A proline, held in a loop just ahead of a short helix, is the most distinctive residue of this site on a GntR family transcriptional regulator from Clostridium. Leucines and methionines form a nonpolar surface nearby, bordered by charged side chains. The binder is an 89-residue helical miniprotein.

Target sequence: MLRVDPRSSTPIYKQIEFRIKELILKGALKSGEKLPSVREMAVLLTINPNTISKAYGNLEREGIIETLRGKGTFITANYKGSVDEKKMEYIREVLKTIILEASYSGIDKEEFINIVKQIFSEIRSEKV

Starting binder sequence: MDEEFELTEEEEKAVAIAEATLNELREIAERNPLTGEEKMKIAELLAEKYGKEYGIENFAEQHGGILALIVFELVKEQNERQERRRRLQ

Folding the sequences together gives this model.
Amino acid sequence: MLRVDPRSSTPIYKQIEFRIKELILKGALKSGEKLPSVREMAVLLTINPNTISKAYGNLEREGIIETLRGKGTFITANYKGSVDEKKMEYIREVLKTIILEASYSGIDKEEFINIVKQIFSEIRSEKV
Amino acid sequence: MDEEFELTEEEEKAVAIAEATLNELREIAERNPLTGEEKMKIAELLAEKYGKEYGIENFAEQHGGILALIVFELVKEQNERQERRRRLQ
């Protein structure tokens, strides 16, 4: 059925979180759309329901999804990319760390910017 | 407590429809080069067909997230196959 990569160094719950975020960025999942339940997702991915629950819980704390009692789990309505100051500060701190690590590895500014451009391309488009 | 969850009757239907949709979409995509948008449209049509078999109207509208996951996974499978072919050449 649907697959995650259990051999990846990335924990399975983070792979699920990233995949949902990637689909939102690509426009494949839109605001207000219903996600599978934890149980449905666990069967579809052949993954322990507790792992799915952890991923959904993290996404819910980030405000990306919400669970409506008796109705299911949905992509947050009217999600339009309004940037909260706390989230911007978090993004900046993580980015500073990555830039320092890249610099110590000999990746200069231009190389780093090209990597970023490539990643944006990968997220926004799929090779078919 | 138990790590395994029993599916409700509605959840069983949704999973069954999703699996049937994916299996048929995969067969069509293997015979035809399709864009992601085309895969999504075909997935919607297949999901409506299989939804009717379980007495569910408008399955694609109500379960768009399942369909998006199916299409995305199929795109990933096909890209991985293409990359493997290139390495073996």

All structures and outcomes here are computed, and no affinity has been measured. The binder initially lays helix 3 across the target's proline, P36, and its L23 and M41, while helix 1 reaches the target's R39 and V43. Each step makes substitutions in the best binder so far, the incumbent, and is judged against it.

Carrying L69->K and E73->S, both in helix 3, the binder is predicted to bind far worse than the incumbent. No reliable pose emerges. L69 had rested against the target's L23, P36 and M41, and E73 had formed a salt bridge with the target's R19. Burying a lysine in a nonpolar patch and removing a charge pair could each be costly, but the two effects cannot be separated. The starting design stays.

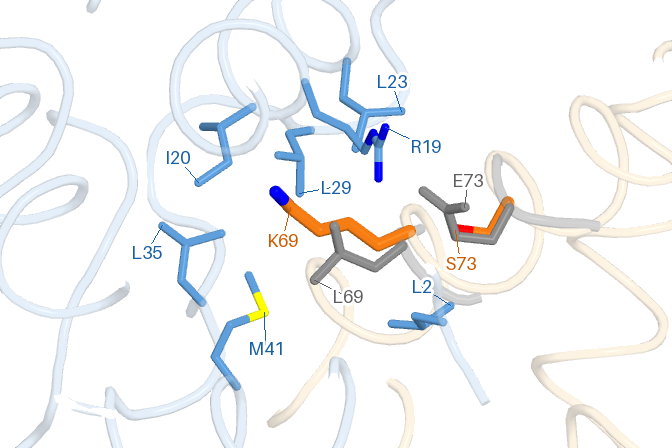
L69->K and E73->S laid onto the earlier pose near target R19, L23 and M41, with old side chains gray, new ones orange and target residues blue. Throughout, dashed lines are the polar contacts of just the one model drawn; the description keeps to bonds found in a majority of the models.

The second step, F72->A in helix 3, can be regarded as a predicted upgrade to binding. The phenylalanine had lain across the target's R19, E22, L23 and K26. Alanine keeps the L23 contact and hydrogen-bonds to R19 through its backbone, while the binder's E73 trades its salt bridge with R19 for one with target R3. A smaller side chain may let the helix settle more comfortably. A72 is carried forward.

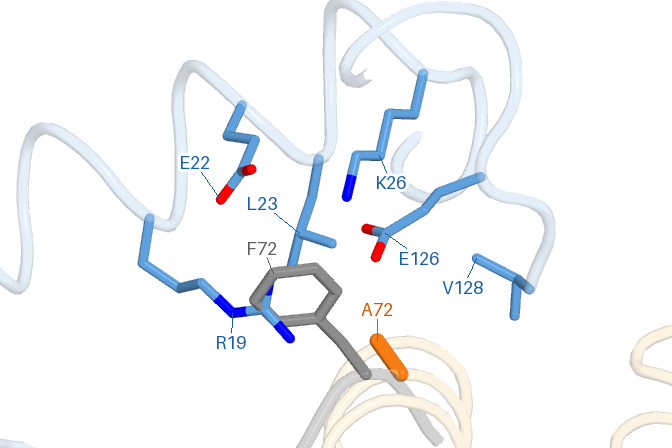
F72->A beside target R19, E22, L23 and K26.

Next to the incumbent, the E37->R variant is expected to bind the target far worse. This helix 2 glutamate has no steady partner on the target, yet the arginine variant yields no dependable pose. The contacts offer no explanation, and E37 is retained.

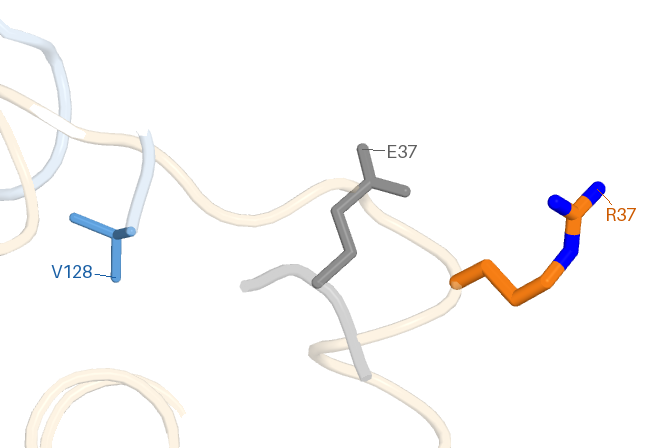
E37->R laid onto the earlier pose, with target V128.

In the modelled complex, the M40->R variant binds more favorably than the incumbent. The methionine, also in helix 2, made no lasting contact, whereas arginine forms a salt bridge with the target's E33. Contacts with target M1 also pass from the binder's E19 to its I70 and E73, so the gain need not come from the charge pair. The variant becomes the incumbent.

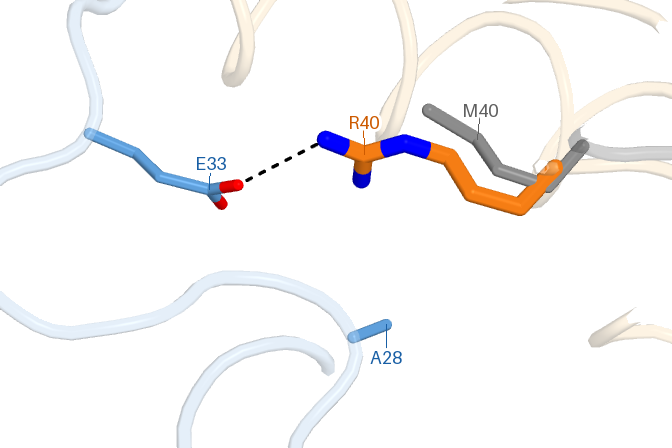
M40->R with target A28 and E33.

For A72->K, the prediction is impaired binding. Lysine keeps alanine's contact with target L23 and adds salt bridges to the target's E22 and E126, but it loses the backbone hydrogen bond to R19 and approaches the like charge of K26. Its bulk, and perhaps that repulsion, appear to outweigh the new pairings. Alanine stays.

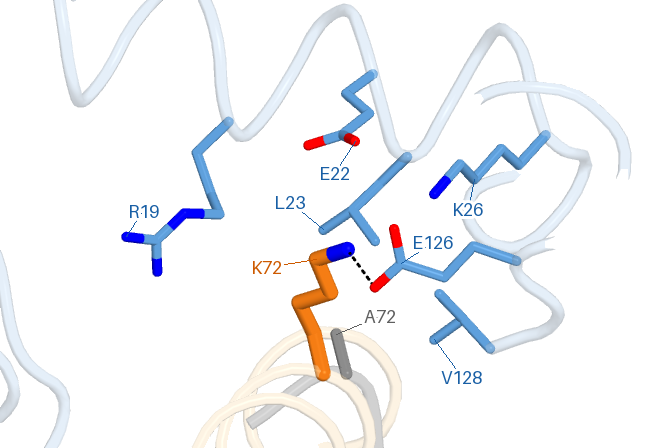
A72->K among target R19, E22, L23, K26 and E126.

With R40->P in helix 2 and K76->L in helix 3, the binder is predicted to bind better than the incumbent. Proline gives up the salt bridge to target E33. Position 76 exchanges a hydrogen bond to the backbone of target R3 for packing against the target's L23 and K26, whose nonpolar carbons suit a leucine. The pose also shifts, bringing the binder's H63 and I66 onto target E40. Both substitutions are kept, though neither can be credited alone.

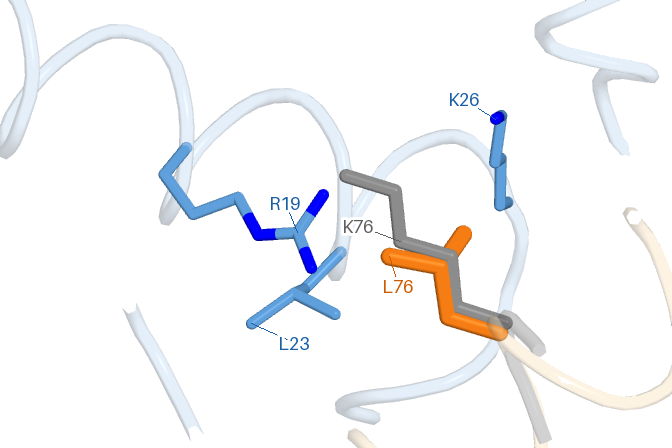
K76->L near target R19, L23 and K26, with the old binder laid onto the new pose.

Together, E11->D in helix 1 and A68->N in helix 3 amount to a computed upgrade to binding. Aspartate preserves the glutamate's salt bridge with target R39 and its contact with V43. Alanine had only grazed the target's L29 and K34, whereas asparagine hydrogen-bonds to the backbone of K34. Loops often leave backbone groups free for such a partner, making this a plausible but unproven source of the gain. Both enter the incumbent.

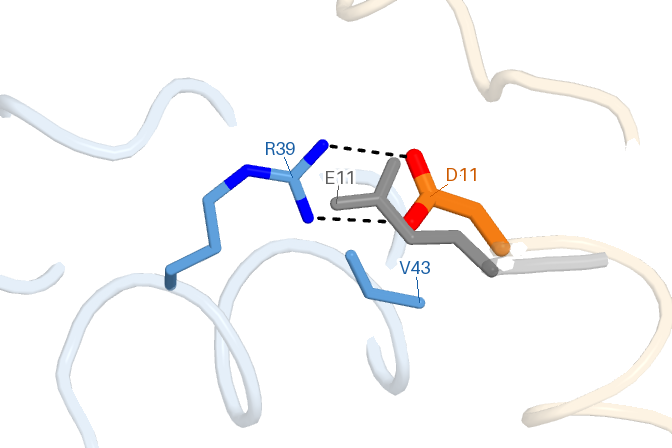
E11->D with target R39 and V43.

Compared with the incumbent, the variant combining L22->F, K39->F and P40->R is predicted to bind better. In helix 1, F22 lies against target M1 as the leucine did, offering the methionine a broader, aromatic face. In helix 2, position 39 has no steady target contact before or after, and R40 restores the salt bridge with target E33. This step cannot apportion the benefit, and all three are carried forward.

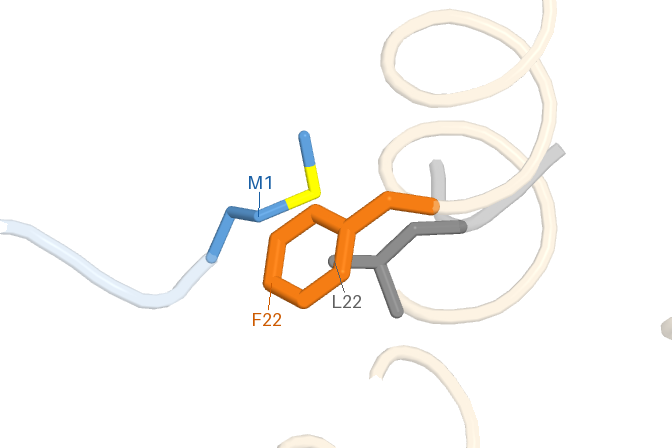
L22->F against target M1.

In the computed complex, the variant with E3->Q and L69->I binds about as favorably as the incumbent. The loop residue E3 had only brushed target N48, and glutamine makes no steady contact. Isoleucine keeps leucine's contacts with the target's P36 and M41 but loses L2. The patch seems to tolerate another aliphatic side chain of the same size. The incumbent is unchanged.

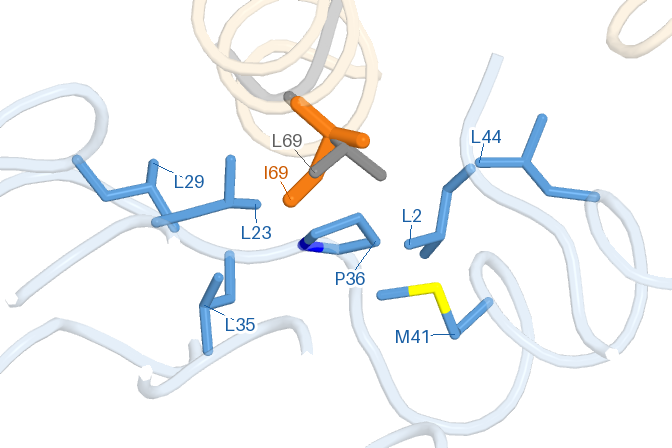
L69->I among target L2, P36 and M41.

The model reports impaired binding for N68->Y, L69->F and N79->T, all in helix 3. Tyrosine forfeits the hydrogen bond to the backbone of target K34, and threonine gains a contact with target E126 where asparagine had none. F69 adds the target's L23, L29 and L35 to leucine's partners, but the binder's I66 leaves P36 and its H63 no longer packs against E40. The ring may fill the patch at its neighbors' expense, or the lost hydrogen bond may matter more. None is adopted.

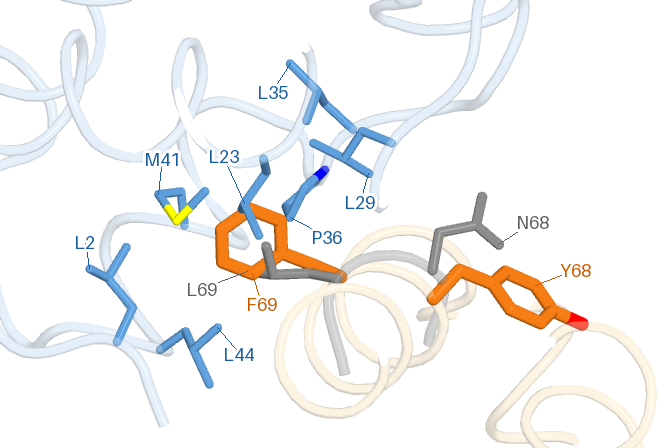
L69->F and N68->Y near target L23, L29, L35, P36 and M41.

Carrying V15->I, I66->F and R87->K, the binder is expected to bind worse than the incumbent. Position 15 in helix 1 still meets target V43, position 66 in helix 3 still meets the target's P36, E40 and L44, and position 87, late in that helix, still has no steady partner. Unchanged contacts leave the loss unexplained, although the two enlarged side chains may fit less well. The variant is set aside.

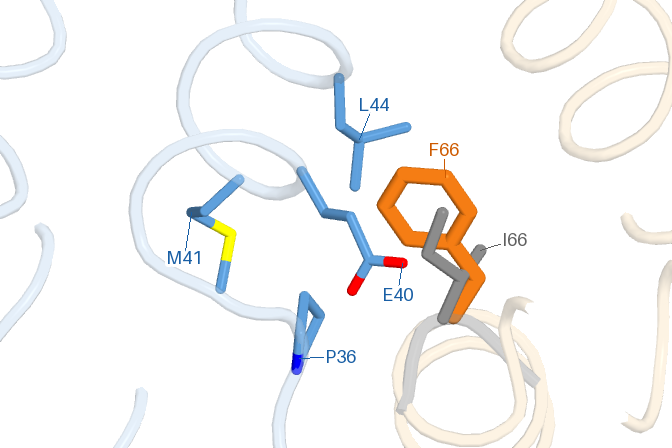
I66->F against target P36, E40 and L44.

By prediction, A72->Y is a large downgrade to binding. In the current pose, alanine sits against the target's A28 and L29. Tyrosine keeps L29, loses A28 and reaches target E33 with a hydrogen bond. Phenylalanine, lysine and tyrosine have each fared worse than alanine here, which suggests that a small side chain matters more than added polar contacts. A72 remains.

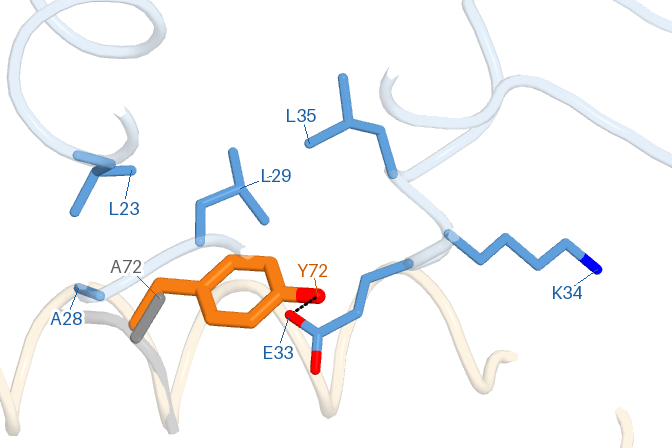
A72->Y beside target A28, L29 and E33.

Next to the incumbent, the variant with G65->D and R87->D binds worse in the model. Glycine, in helix 3, lightly touches the target's K34, L35 and P36. Aspartate presses against all three and brings its charge near target E40, while the binder loses the R40 salt bridge and the packing of H63 on E40 and I66 on P36. Position 87 again lacks a steady contact, so crowding and repulsion at 65 are the likelier causes. Neither substitution is kept.

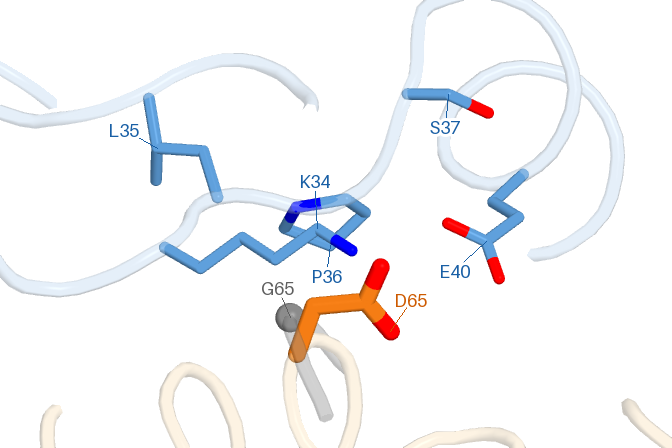
G65->D near target K34, L35, P36 and E40.

In the modelled complex, the variant with T8->A and E73->Y binds far less favorably than the incumbent. The loop threonine had made only a glancing contact with target R39, which alanine loses. E73 had paired with target R19 and packed against L2 and L23, whereas tyrosine touches only M1. The binder's F5 also loses the target's A42, V43 and I47. Both variants lacking E73 fare badly, which hints at its importance, though each carries a second substitution. The incumbent stands.

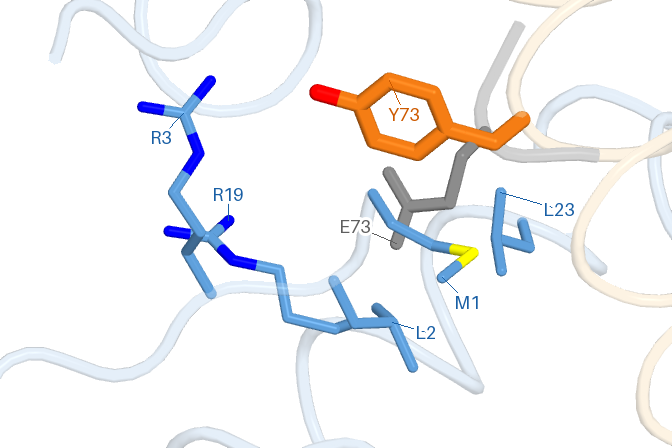
E73->Y near target M1, L2, R19 and L23.

For R40->P alone, the model gives essentially unaltered binding. The salt bridge to target E33 disappears and nothing replaces it, so it seems to contribute little in this design. By inference, the gains that accompanied earlier exchanges of arginine and proline owe more to K76->L, and to L22->F or K39->F. R40 stays with the incumbent.

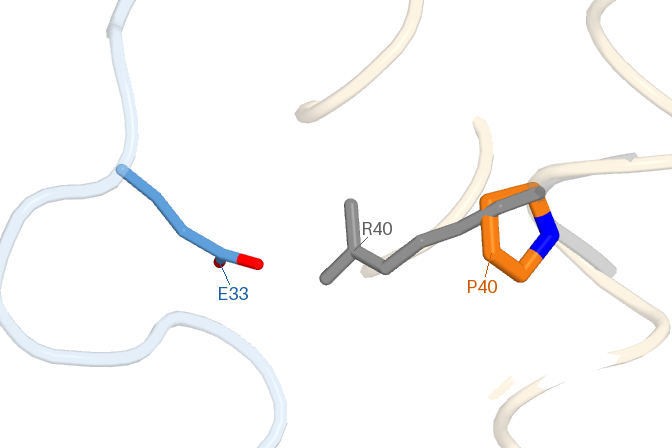
R40->P with target E33.

Carrying R87->Q, the binder is predicted to bind much like the incumbent. Neither side chain holds a steady target contact. This tolerance suggests that the earlier losses involving position 87 arose from the accompanying substitutions. Arginine is retained.

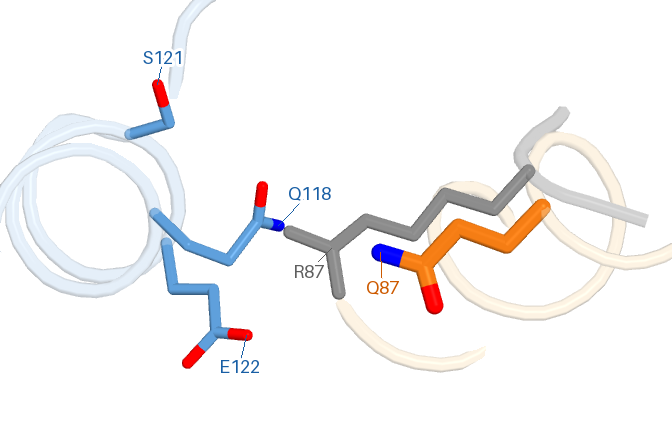
R87->Q with target Q118, S121 and E122.

E19->Q, in helix 1, can be regarded as neutral for predicted binding. Glutamate and glutamine both just skim target M1, so the charge appears to matter little, and E19 stays.

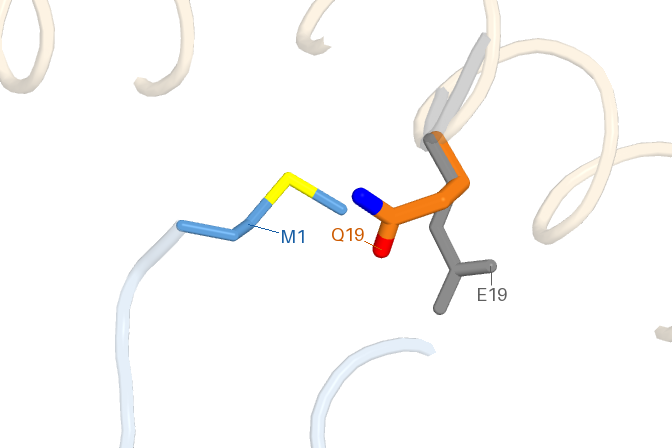
E19->Q beside target M1.

The best design overall is that of the eighth step, which carries E11->D, L22->F, K39->F, M40->R, A68->N, F72->A and K76->L. It is predicted, with a confidently modelled interface, to bind far better than the starting design.

Final binder sequence: MDEEFELTEEDEKAVAIAEATFNELREIAERNPLTGEEFRKIAELLAEKYGKEYGIENFAEQHGGILNLIVAELVLEQNERQERRRRLQ

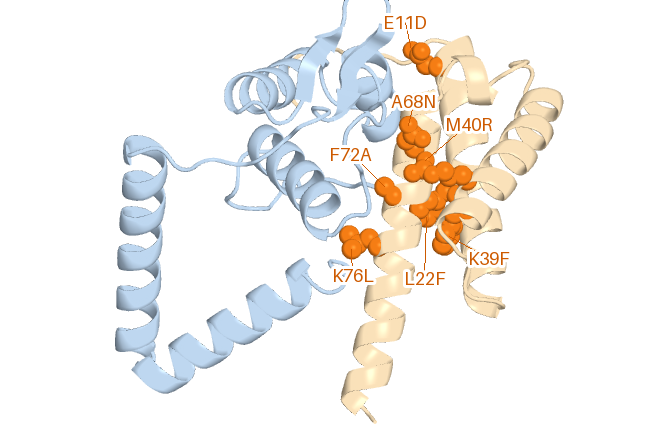
The final complex, with the target pale blue, the binder pale orange and side chains that differ from the start as orange spheres.

The predictions favor a binder whose helix 3 covers the target's nonpolar surface with moderately sized aliphatic residues: isoleucine at 66 against P36 and L44, leucine or isoleucine at 69 against P36 and M41, and leucine at 76 against L23 and K26. Between them, they favor alanine at 72 and probably glycine at 65. Polar partners in the best design include the binder's E73 for target R19, N68 for the backbone of target K34, and D11 for target R39. The binder's F5, L7 and V15 cover target V43, and its F22 meets target M1.

The predictions weigh most directly against bulk at binder position 72 and arginine at 37. Less certainly, since these came with other substitutions, they disfavor lysine at 69, aspartate at 65, replacement of E73, and aromatic rings at 66, 68 or 69. Positions 19, 40 and 87 each tolerate the loss of their charge. On this target, fit appears to count for more than additional salt bridges.